Biochemist: The target is the cytochrome c oxidase copper chaperone of Saccharomyces cerevisiae: TETDKKQEQENHAECEDKPKPCCVCKPEKEERDTCILFNGQDSEKCKEFIEKYKECMKGYGFEVPSAN

The starting binder is a nanobody, numbered sequentially along its chain: QVQLQESGGGLVQAGGSLRLSCAASGRSLSDAVMGWYRQAPGKEREFVATIAASGRTRYADSVKGRFTISRDNAKNTVYLQMNSLKPEDTAVYYCAAVDSYYDGYDGFYEQVETYWGQGTQVTVSS

Co-folded model of the target and the binder:
Amino acid sequence: TETDKKQEQENHAECEDKPKPCCVCKPEKEERDTCILFNGQDSEKCKEFIEKYKECMKGYGFEVPSAN
Amino acid sequence: QVQLQESGGGLVQAGGSLRLSCAASGRSLSDAVMGWYRQAPGKEREFVATIAASGRTRYADSVKGRFTISRDNAKNTVYLQMNSLKPEDTAVYYCAAVDSYYDGYDGFYEQVETYWGQGTQVTVSS
Repeated sequence: TETDKKQEQENHAECEDKPKPCCVCKPEKEERDTCILFNGQDSEKCKEFIEKYKECMKGYGFEVPSAN
Repeated sequence: QVQLQESGGGLVQAGGSLRLSCAASGRSLSDAVMGWYRQAPGKEREFVATIAASGRTRYADSVKGRFTISRDNAKNTVYLQMNSLKPEDTAVYYCAAVDSYYDGYDGFYEQVETYWGQGTQVTVSS
């Protein structure tokens, strides 16, 4: 019954054409980026957050490149 | 190309206050996580504070209650208000940001970037 994020307005027309990578998975990106700022981009402490963001993006059809 | 420029550092007596500014240029960082680090001579760089795009803040235990991070997205600037300064706060303070640049067709390729400023010296005399 609650509206999904993609329809928080009038059927996603406000996110222009299609959801762009910058428009989805923002909470997951925020947690990843916070961890990267704390620990450095290559830190093993951030791998779980990197994977969580990648999986969220895959659900929207975006394949985020593997970092290693 | 994003650049971060700190200002507001200087010499201050213990108990005093300073406000650091970090102006970003090149593009808007309103969606970035931004923050401050510091490095004292002979020590490793130390986390001080972060502020997320949502406005959520985090602080190192050593500065809680004394330092306040804030951001003004219209000016593409993040601030660190430092009160009740102690000699152990003496360090070079670095502004930092983490954000993404989406390159490639349809924004398919993400490039995560960490940006650092040049640093500003804060010296707290006893």

Structural biologist: All structures and binding outcomes here come from computed models of the complex, not from measurements.

Biochemist: The first round changes the binder's V to M at position 98 and Y to I at position 102. Is that an upgrade?

Structural biologist: No, more of a predicted sidegrade, so the starting design remains the baseline. In CDR3, V98 rests against target D33, I36 and L37, while Y102 meets target P21 and C22 and hydrogen-bonds to Y53. Both replacements are hydrophobic, but their placement is too uncertain to describe.

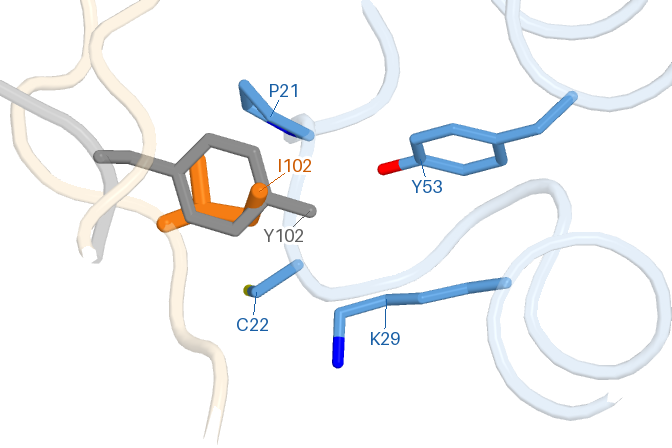
Y to I at position 102, with the old side chain gray, the new one orange, and target P21, C22, K29 and Y53 blue. Throughout, dashed lines are the polar contacts of just the one model drawn; the discussion ignores those that don't recur across predictions.

Biochemist: With Y to Q at position 102 and G to Y at position 107, is binding tightened or loosened?

Structural biologist: Seemingly neither, in the model. Binder Q102 still lies against target P21 and C22, exchanging the Y53 hydrogen bond for one to the C22 backbone, which may compensate. Binder Y107 finds no lasting partner.

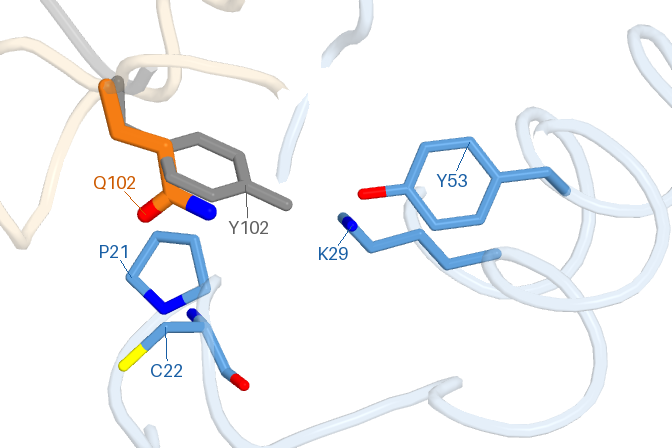
Y to Q at position 102, with target P21, C22, K29 and Y53.

Biochemist: Do Y to P at position 102 and V to I at position 112 improve on the baseline?

Structural biologist: No, predicted binding is on a par. Binder V112 only grazes target R32, D33, I36 and Q41. The variant cannot be placed reliably, but tolerance of proline suggests that the tyrosine is dispensable.

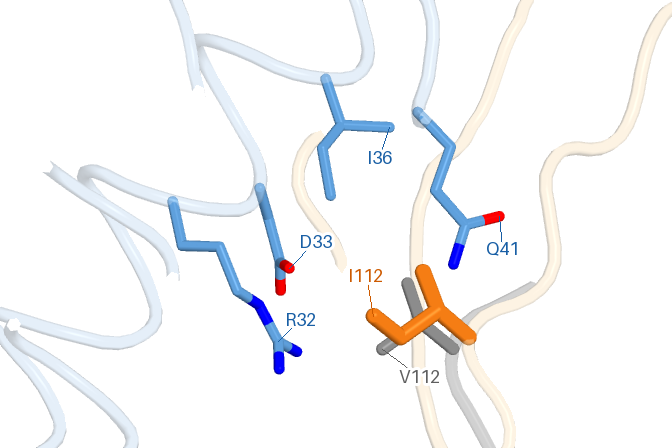
V to I at position 112, with target R32, D33, I36 and Q41.

Biochemist: Is combining V to T at position 33, D to E at position 99 and Y to P at position 102 an upgrade?

Structural biologist: No, a predicted downgrade. Binder V33 sits against target D33 and T34, and binder D99 forms a salt bridge with target K29. The new contacts are unresolved. Since the proline is tolerated in the previous round, suspicion falls on the other substitutions or the combination.

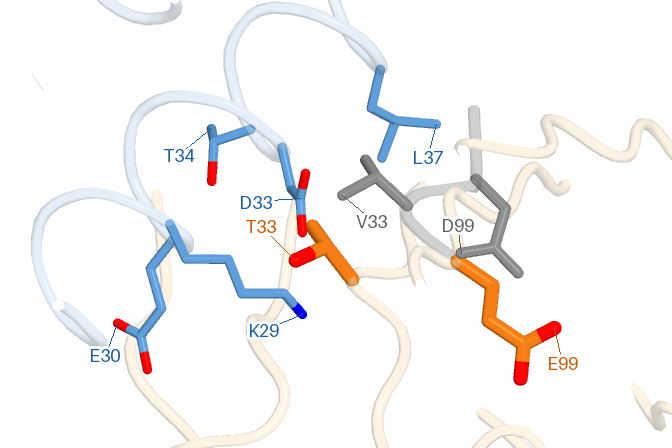
V to T at position 33 and D to E at position 99, with target K29, D33 and T34.

Biochemist: Do S to H at position 54 and S to D at position 100 tighten or loosen binding?

Structural biologist: They loosen it, by the look of the prediction. Binder S54 hydrogen-bonds to target E30 through both backbone and side chain, while binder S100 brushes target K29 and R32. Histidine may be too bulky to replace serine, but no dependable geometry confirms that.

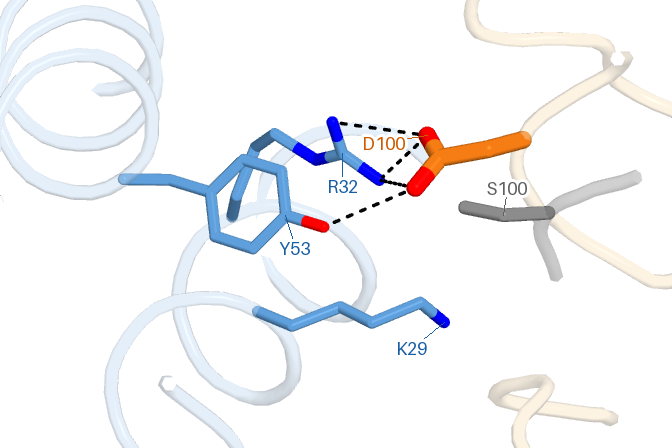
S to D at position 100, with target K29, R32 and Y53.

Biochemist: Does binding improve with A to G at position 53 and R to Y at position 58?

Structural biologist: No, computed binding is level. Glycine skims target E30 just as alanine does. Tyrosine gives up the arginine's packing against target T34 and F38, suggesting that those CDR2 contacts are expendable.

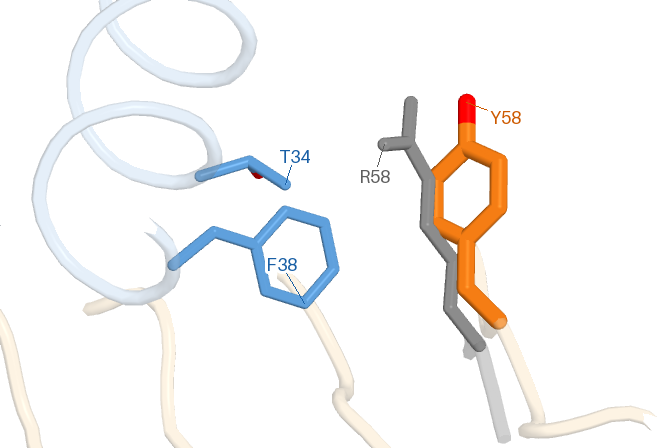
R to Y at position 58, with target T34 and F38.

Biochemist: Is A to L at position 52 with R to Y at position 58 an upgrade?

Structural biologist: No, a modelled sidegrade. In the baseline, binder A52 touches target E30, and binder R58 touches target T34 and F38. Where the replacements settle is unclear, so contacts cannot explain the tie.

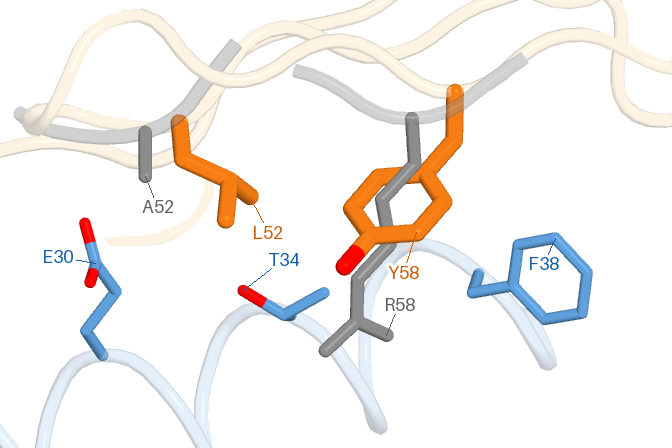
A to L at position 52 and R to Y at position 58, with target E30, T34 and F38.

Biochemist: With S to E at position 100 and E to A at position 110, is binding tighter or looser?

Structural biologist: Looser, according to the prediction. Binder E110 forms a salt bridge with target R32 and leans on Y53. Alanine cannot keep that bridge, while glutamate adds bulk and charge at position 100. Without a trustworthy structure, either could be responsible.

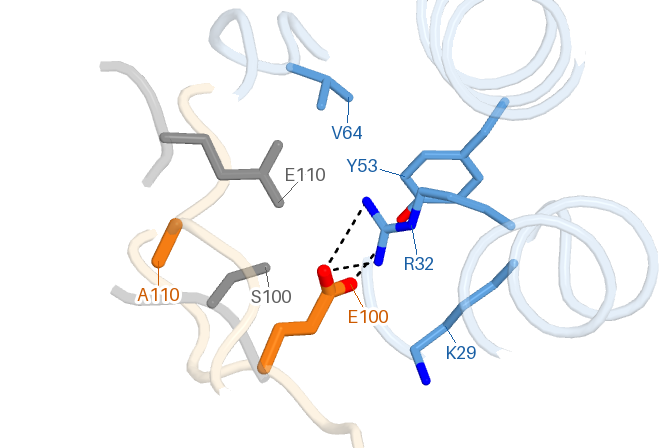
S to E at position 100 and E to A at position 110, with target K29, R32, Y53 and V64.

Biochemist: Do V to N at position 33 and F to R at position 108 improve binding?

Structural biologist: No, it is expected to match the baseline. Binder N33 adds a hydrogen bond to target D33, and binder R108 replaces packing on target E63 with hydrogen bonds to the G61 and E63 backbone. However, the nanobody shifts and its F47 leaves target F38, so gains and losses may cancel.

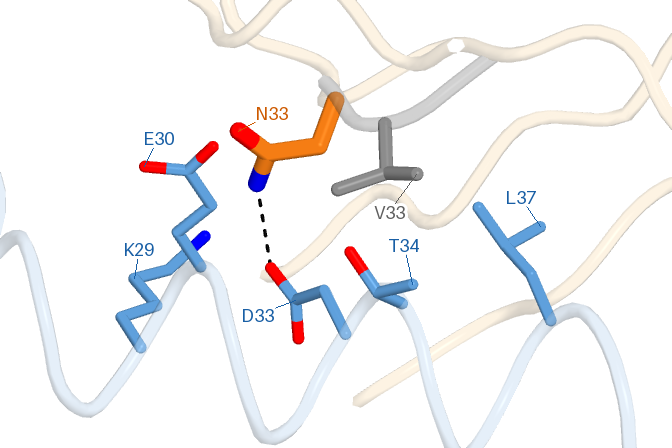
V to N at position 33, with target D33, T34 and L37.

Biochemist: Is V to E at position 33 with V to Y at position 98 an upgrade?

Structural biologist: No, another predicted sidegrade. Binder E33 gains a hydrogen bond to target T34 and reaches L37, while binder Y98 keeps valine's partners. The nanobody moves, losing the bridge from its D99 to target K29, which may offset the gains.

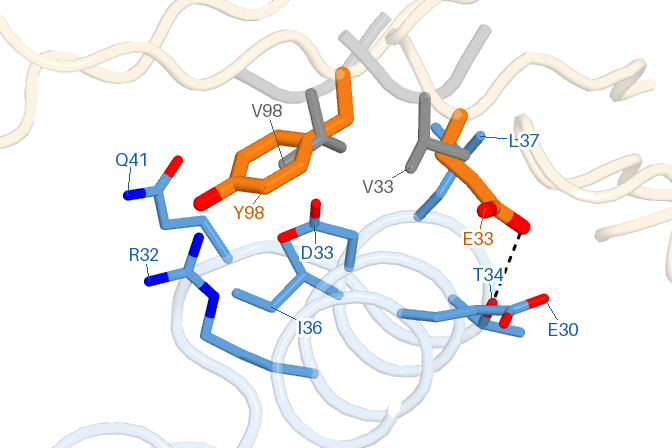
V to E at position 33 and V to Y at position 98, with target D33, T34, I36 and L37.

Biochemist: Take S to Y at position 100, F to K at position 108 and V to L at position 112. Tightened or loosened?

Structural biologist: Loosened, in the model, with no reliable arrangement to inspect. Two lightly contacting side chains grow, and the ring against target E63 becomes a flexible, charged chain. Crowding or lost packing is plausible, but neither is isolated.

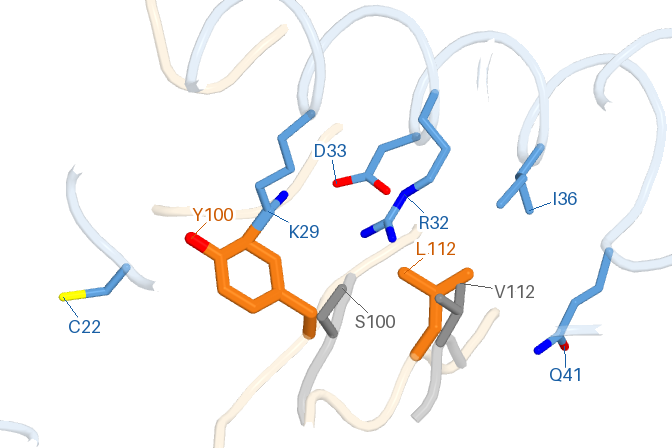
V to L at position 112 and S to Y at position 100, with target K29, R32, I36 and Q41.

Biochemist: Against the baseline, do V to Y at position 98 and E to V at position 110 improve binding?

Structural biologist: No, predicted binding is comparable. Binder Y98 again covers target D33, I36 and L37. Binder V110 loses the bridge to target R32 and meets P65 instead, so that charge pair appears replaceable.

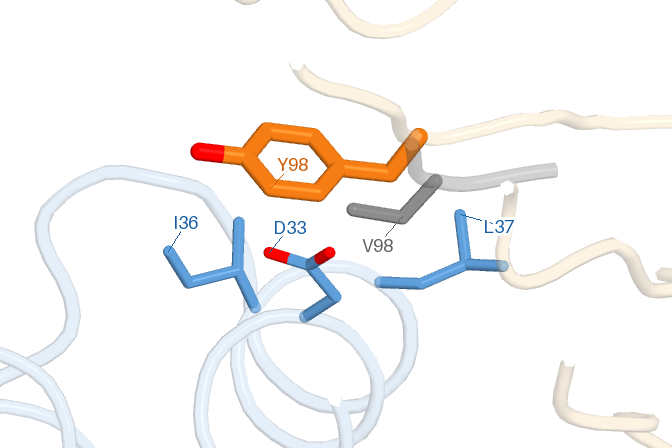
V to Y at position 98, with target D33, I36 and L37.

Biochemist: Is G to W at position 35 with T to D at position 114 an upgrade?

Structural biologist: No, a computed downgrade. Binder G35 just reaches target L37, and binder T114 grazes target I36 and Q41. Tryptophan may not fit glycine's space, or aspartate may suit its surroundings poorly, but the new geometry is doubtful.

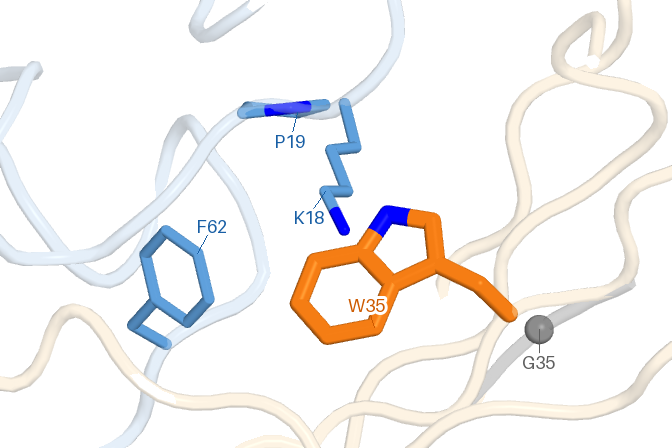
G to W at position 35, with the old binder overlaid on the new pose and target K18, P19 and F62.

Biochemist: Do R to F at position 58, A to L at position 97 and V to H at position 98 tighten or loosen binding?

Structural biologist: They are predicted to loosen it. Binder A97 and V98 both lie by target L37, where extra bulk and a polar histidine could disturb hydrophobic packing. The arginine against target T34 and F38 also goes. With the placement uncertain, the cause stays open.

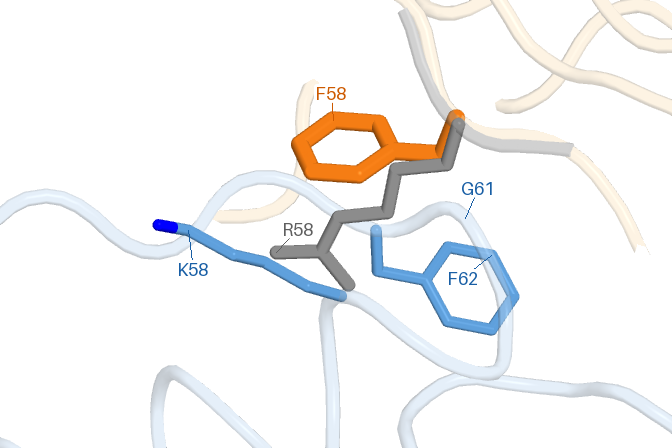
R to F at position 58, with the old binder overlaid on the new pose and target K58, G61 and F62.

Biochemist: Does binding improve with A to L at position 52 and A to P at position 53?

Structural biologist: Yes, predicted binding improves slightly, and both substitutions enter the baseline. Binder L52 keeps the contact with target E30, and binder P53 now rests against that residue too, though binder Y102 loses its packing on target C22. Proline may steady CDR2, but the gain belongs to the pair.

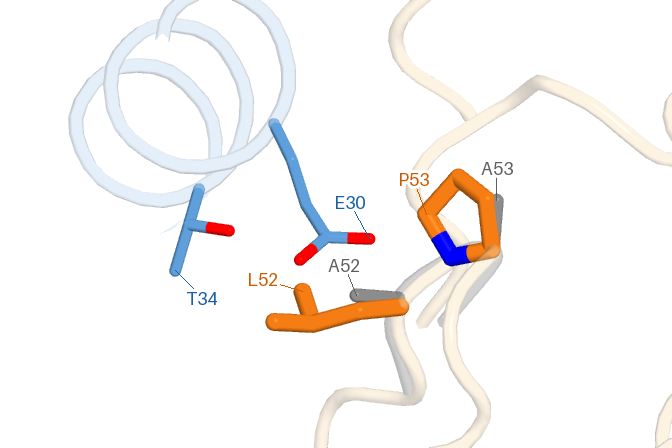
A to L at position 52 and A to P at position 53, with the old binder overlaid on the new pose and target E30 and T34.

Biochemist: Is combining M to F at position 34, R to Y at position 58 and D to T at position 99 an upgrade?

Structural biologist: Yes, a large predicted upgrade, and all three carry forward. Their own contacts hardly explain it: binder F34 only brushes target L37, as methionine does, Y58 lets go of target F38, and T99 loses the bridge to target K29. The nanobody repositions, however. Its D31 now forms a salt bridge with target K29, its S100 hydrogen-bonds to that lysine, and its Y102 regains target C22. The benefit may come from this rearrangement.

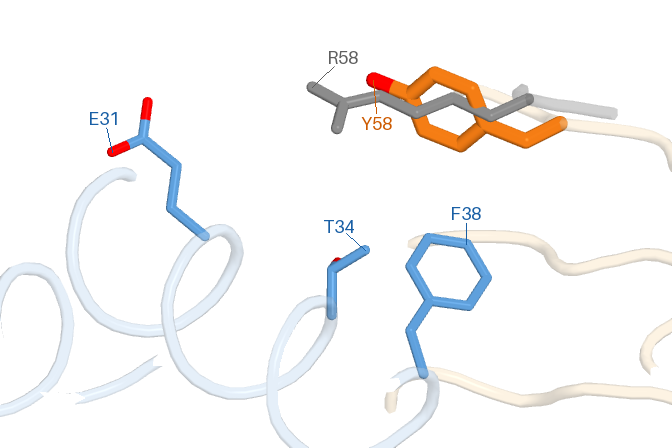
R to Y at position 58, with target E31, T34 and F38.

Biochemist: With L to M at position 29 and D to G at position 106, is binding tightened or loosened?

Structural biologist: Seemingly neither, as modelled, so the baseline stands. Binder position 29 has no persistent target contact either way, and position 106 still only skims target P21 and F62. Both look peripheral.

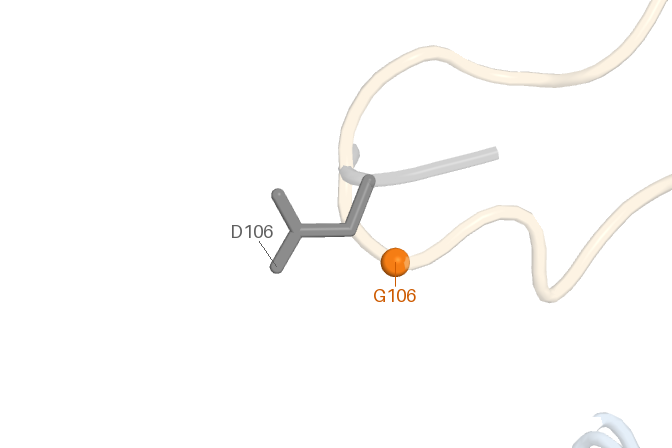
D to G at position 106, with the old binder overlaid on the new pose and no target residue close enough to draw.

Biochemist: Do G to Y at position 104 and Q to K at position 111 improve on the baseline?

Structural biologist: Yes, predicted binding improves, and both are kept. Unlike glycine, binder Y104 lies against target P21, and aromatic rings generally pair well with proline. As the nanobody shifts, its F108 gains target P21 and V64, and its E110 gains target P65. Position 111 has no steady partner before or after, although lysine could contribute indirectly.

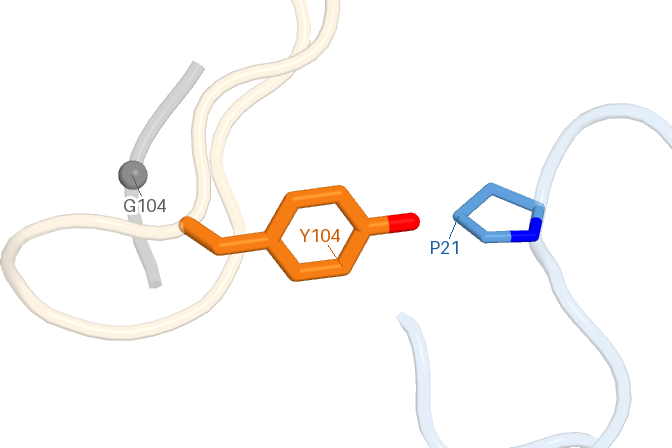
G to Y at position 104, with target P21.

Biochemist: Is P to K at position 53 with Y to E at position 104 an upgrade?

Structural biologist: No, a large predicted downgrade, so neither is kept. The rings against target E30 and P21 both become flexible, charged side chains. Lost packing is a reasonable guess, but the variant's contacts cannot be established.

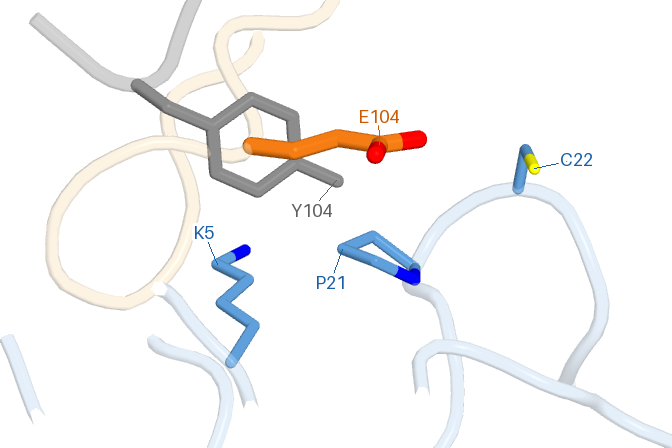
Y to E at position 104, with target K5, P21 and C22.

Biochemist: Which design is best overall?

Structural biologist: The one carrying F34, L52, P53, Y58, T99, Y104 and K111. Its interface is confidently modelled, and it is predicted to bind far better than the start: QVQLQESGGGLVQAGGSLRLSCAASGRSLSDAVFGWYRQAPGKEREFVATILPSGRTYYADSVKGRFTISRDNAKNTVYLQMNSLKPEDTAVYYCAAVTSYYDYYDGFYEKVETYWGQGTQVTVSS

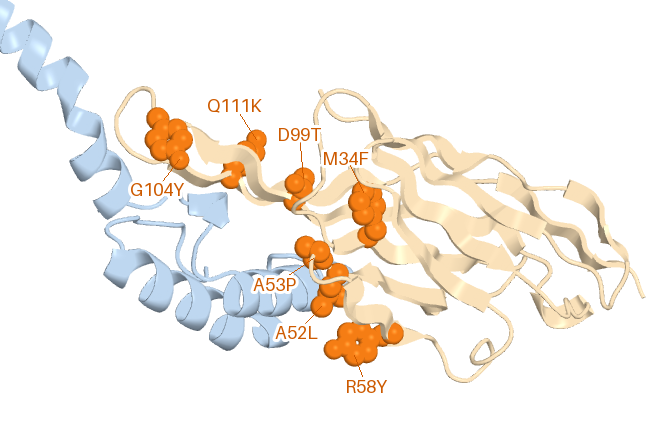
The final complex, with the target pale blue, the binder pale orange and side chains that differ from the start as orange spheres.

Biochemist: What does this target want from a binder?

Structural biologist: The predictions favor hydrophobic and aromatic cover for the target's helical D33, I36, L37 and F38, supplied by binder V33, Y37, F47 and V98. Around target E30, they favor packing from binder L52 and P53 beside a small hydrogen-bonding S54. Target K29 and R32 suit acidic or small polar partners, here binder D31, S100 and E110. Binder aromatics Y102, Y104 and F108 gather around target P21, with F108 extending to target F62 through V64, although position 102 tolerates alternatives.

The predictions discourage charges replacing binder P53 and Y104, larger or acidic residues at position 100, and added bulk at positions 35 and 97. Each caution comes from combined substitutions, so no single position takes the blame.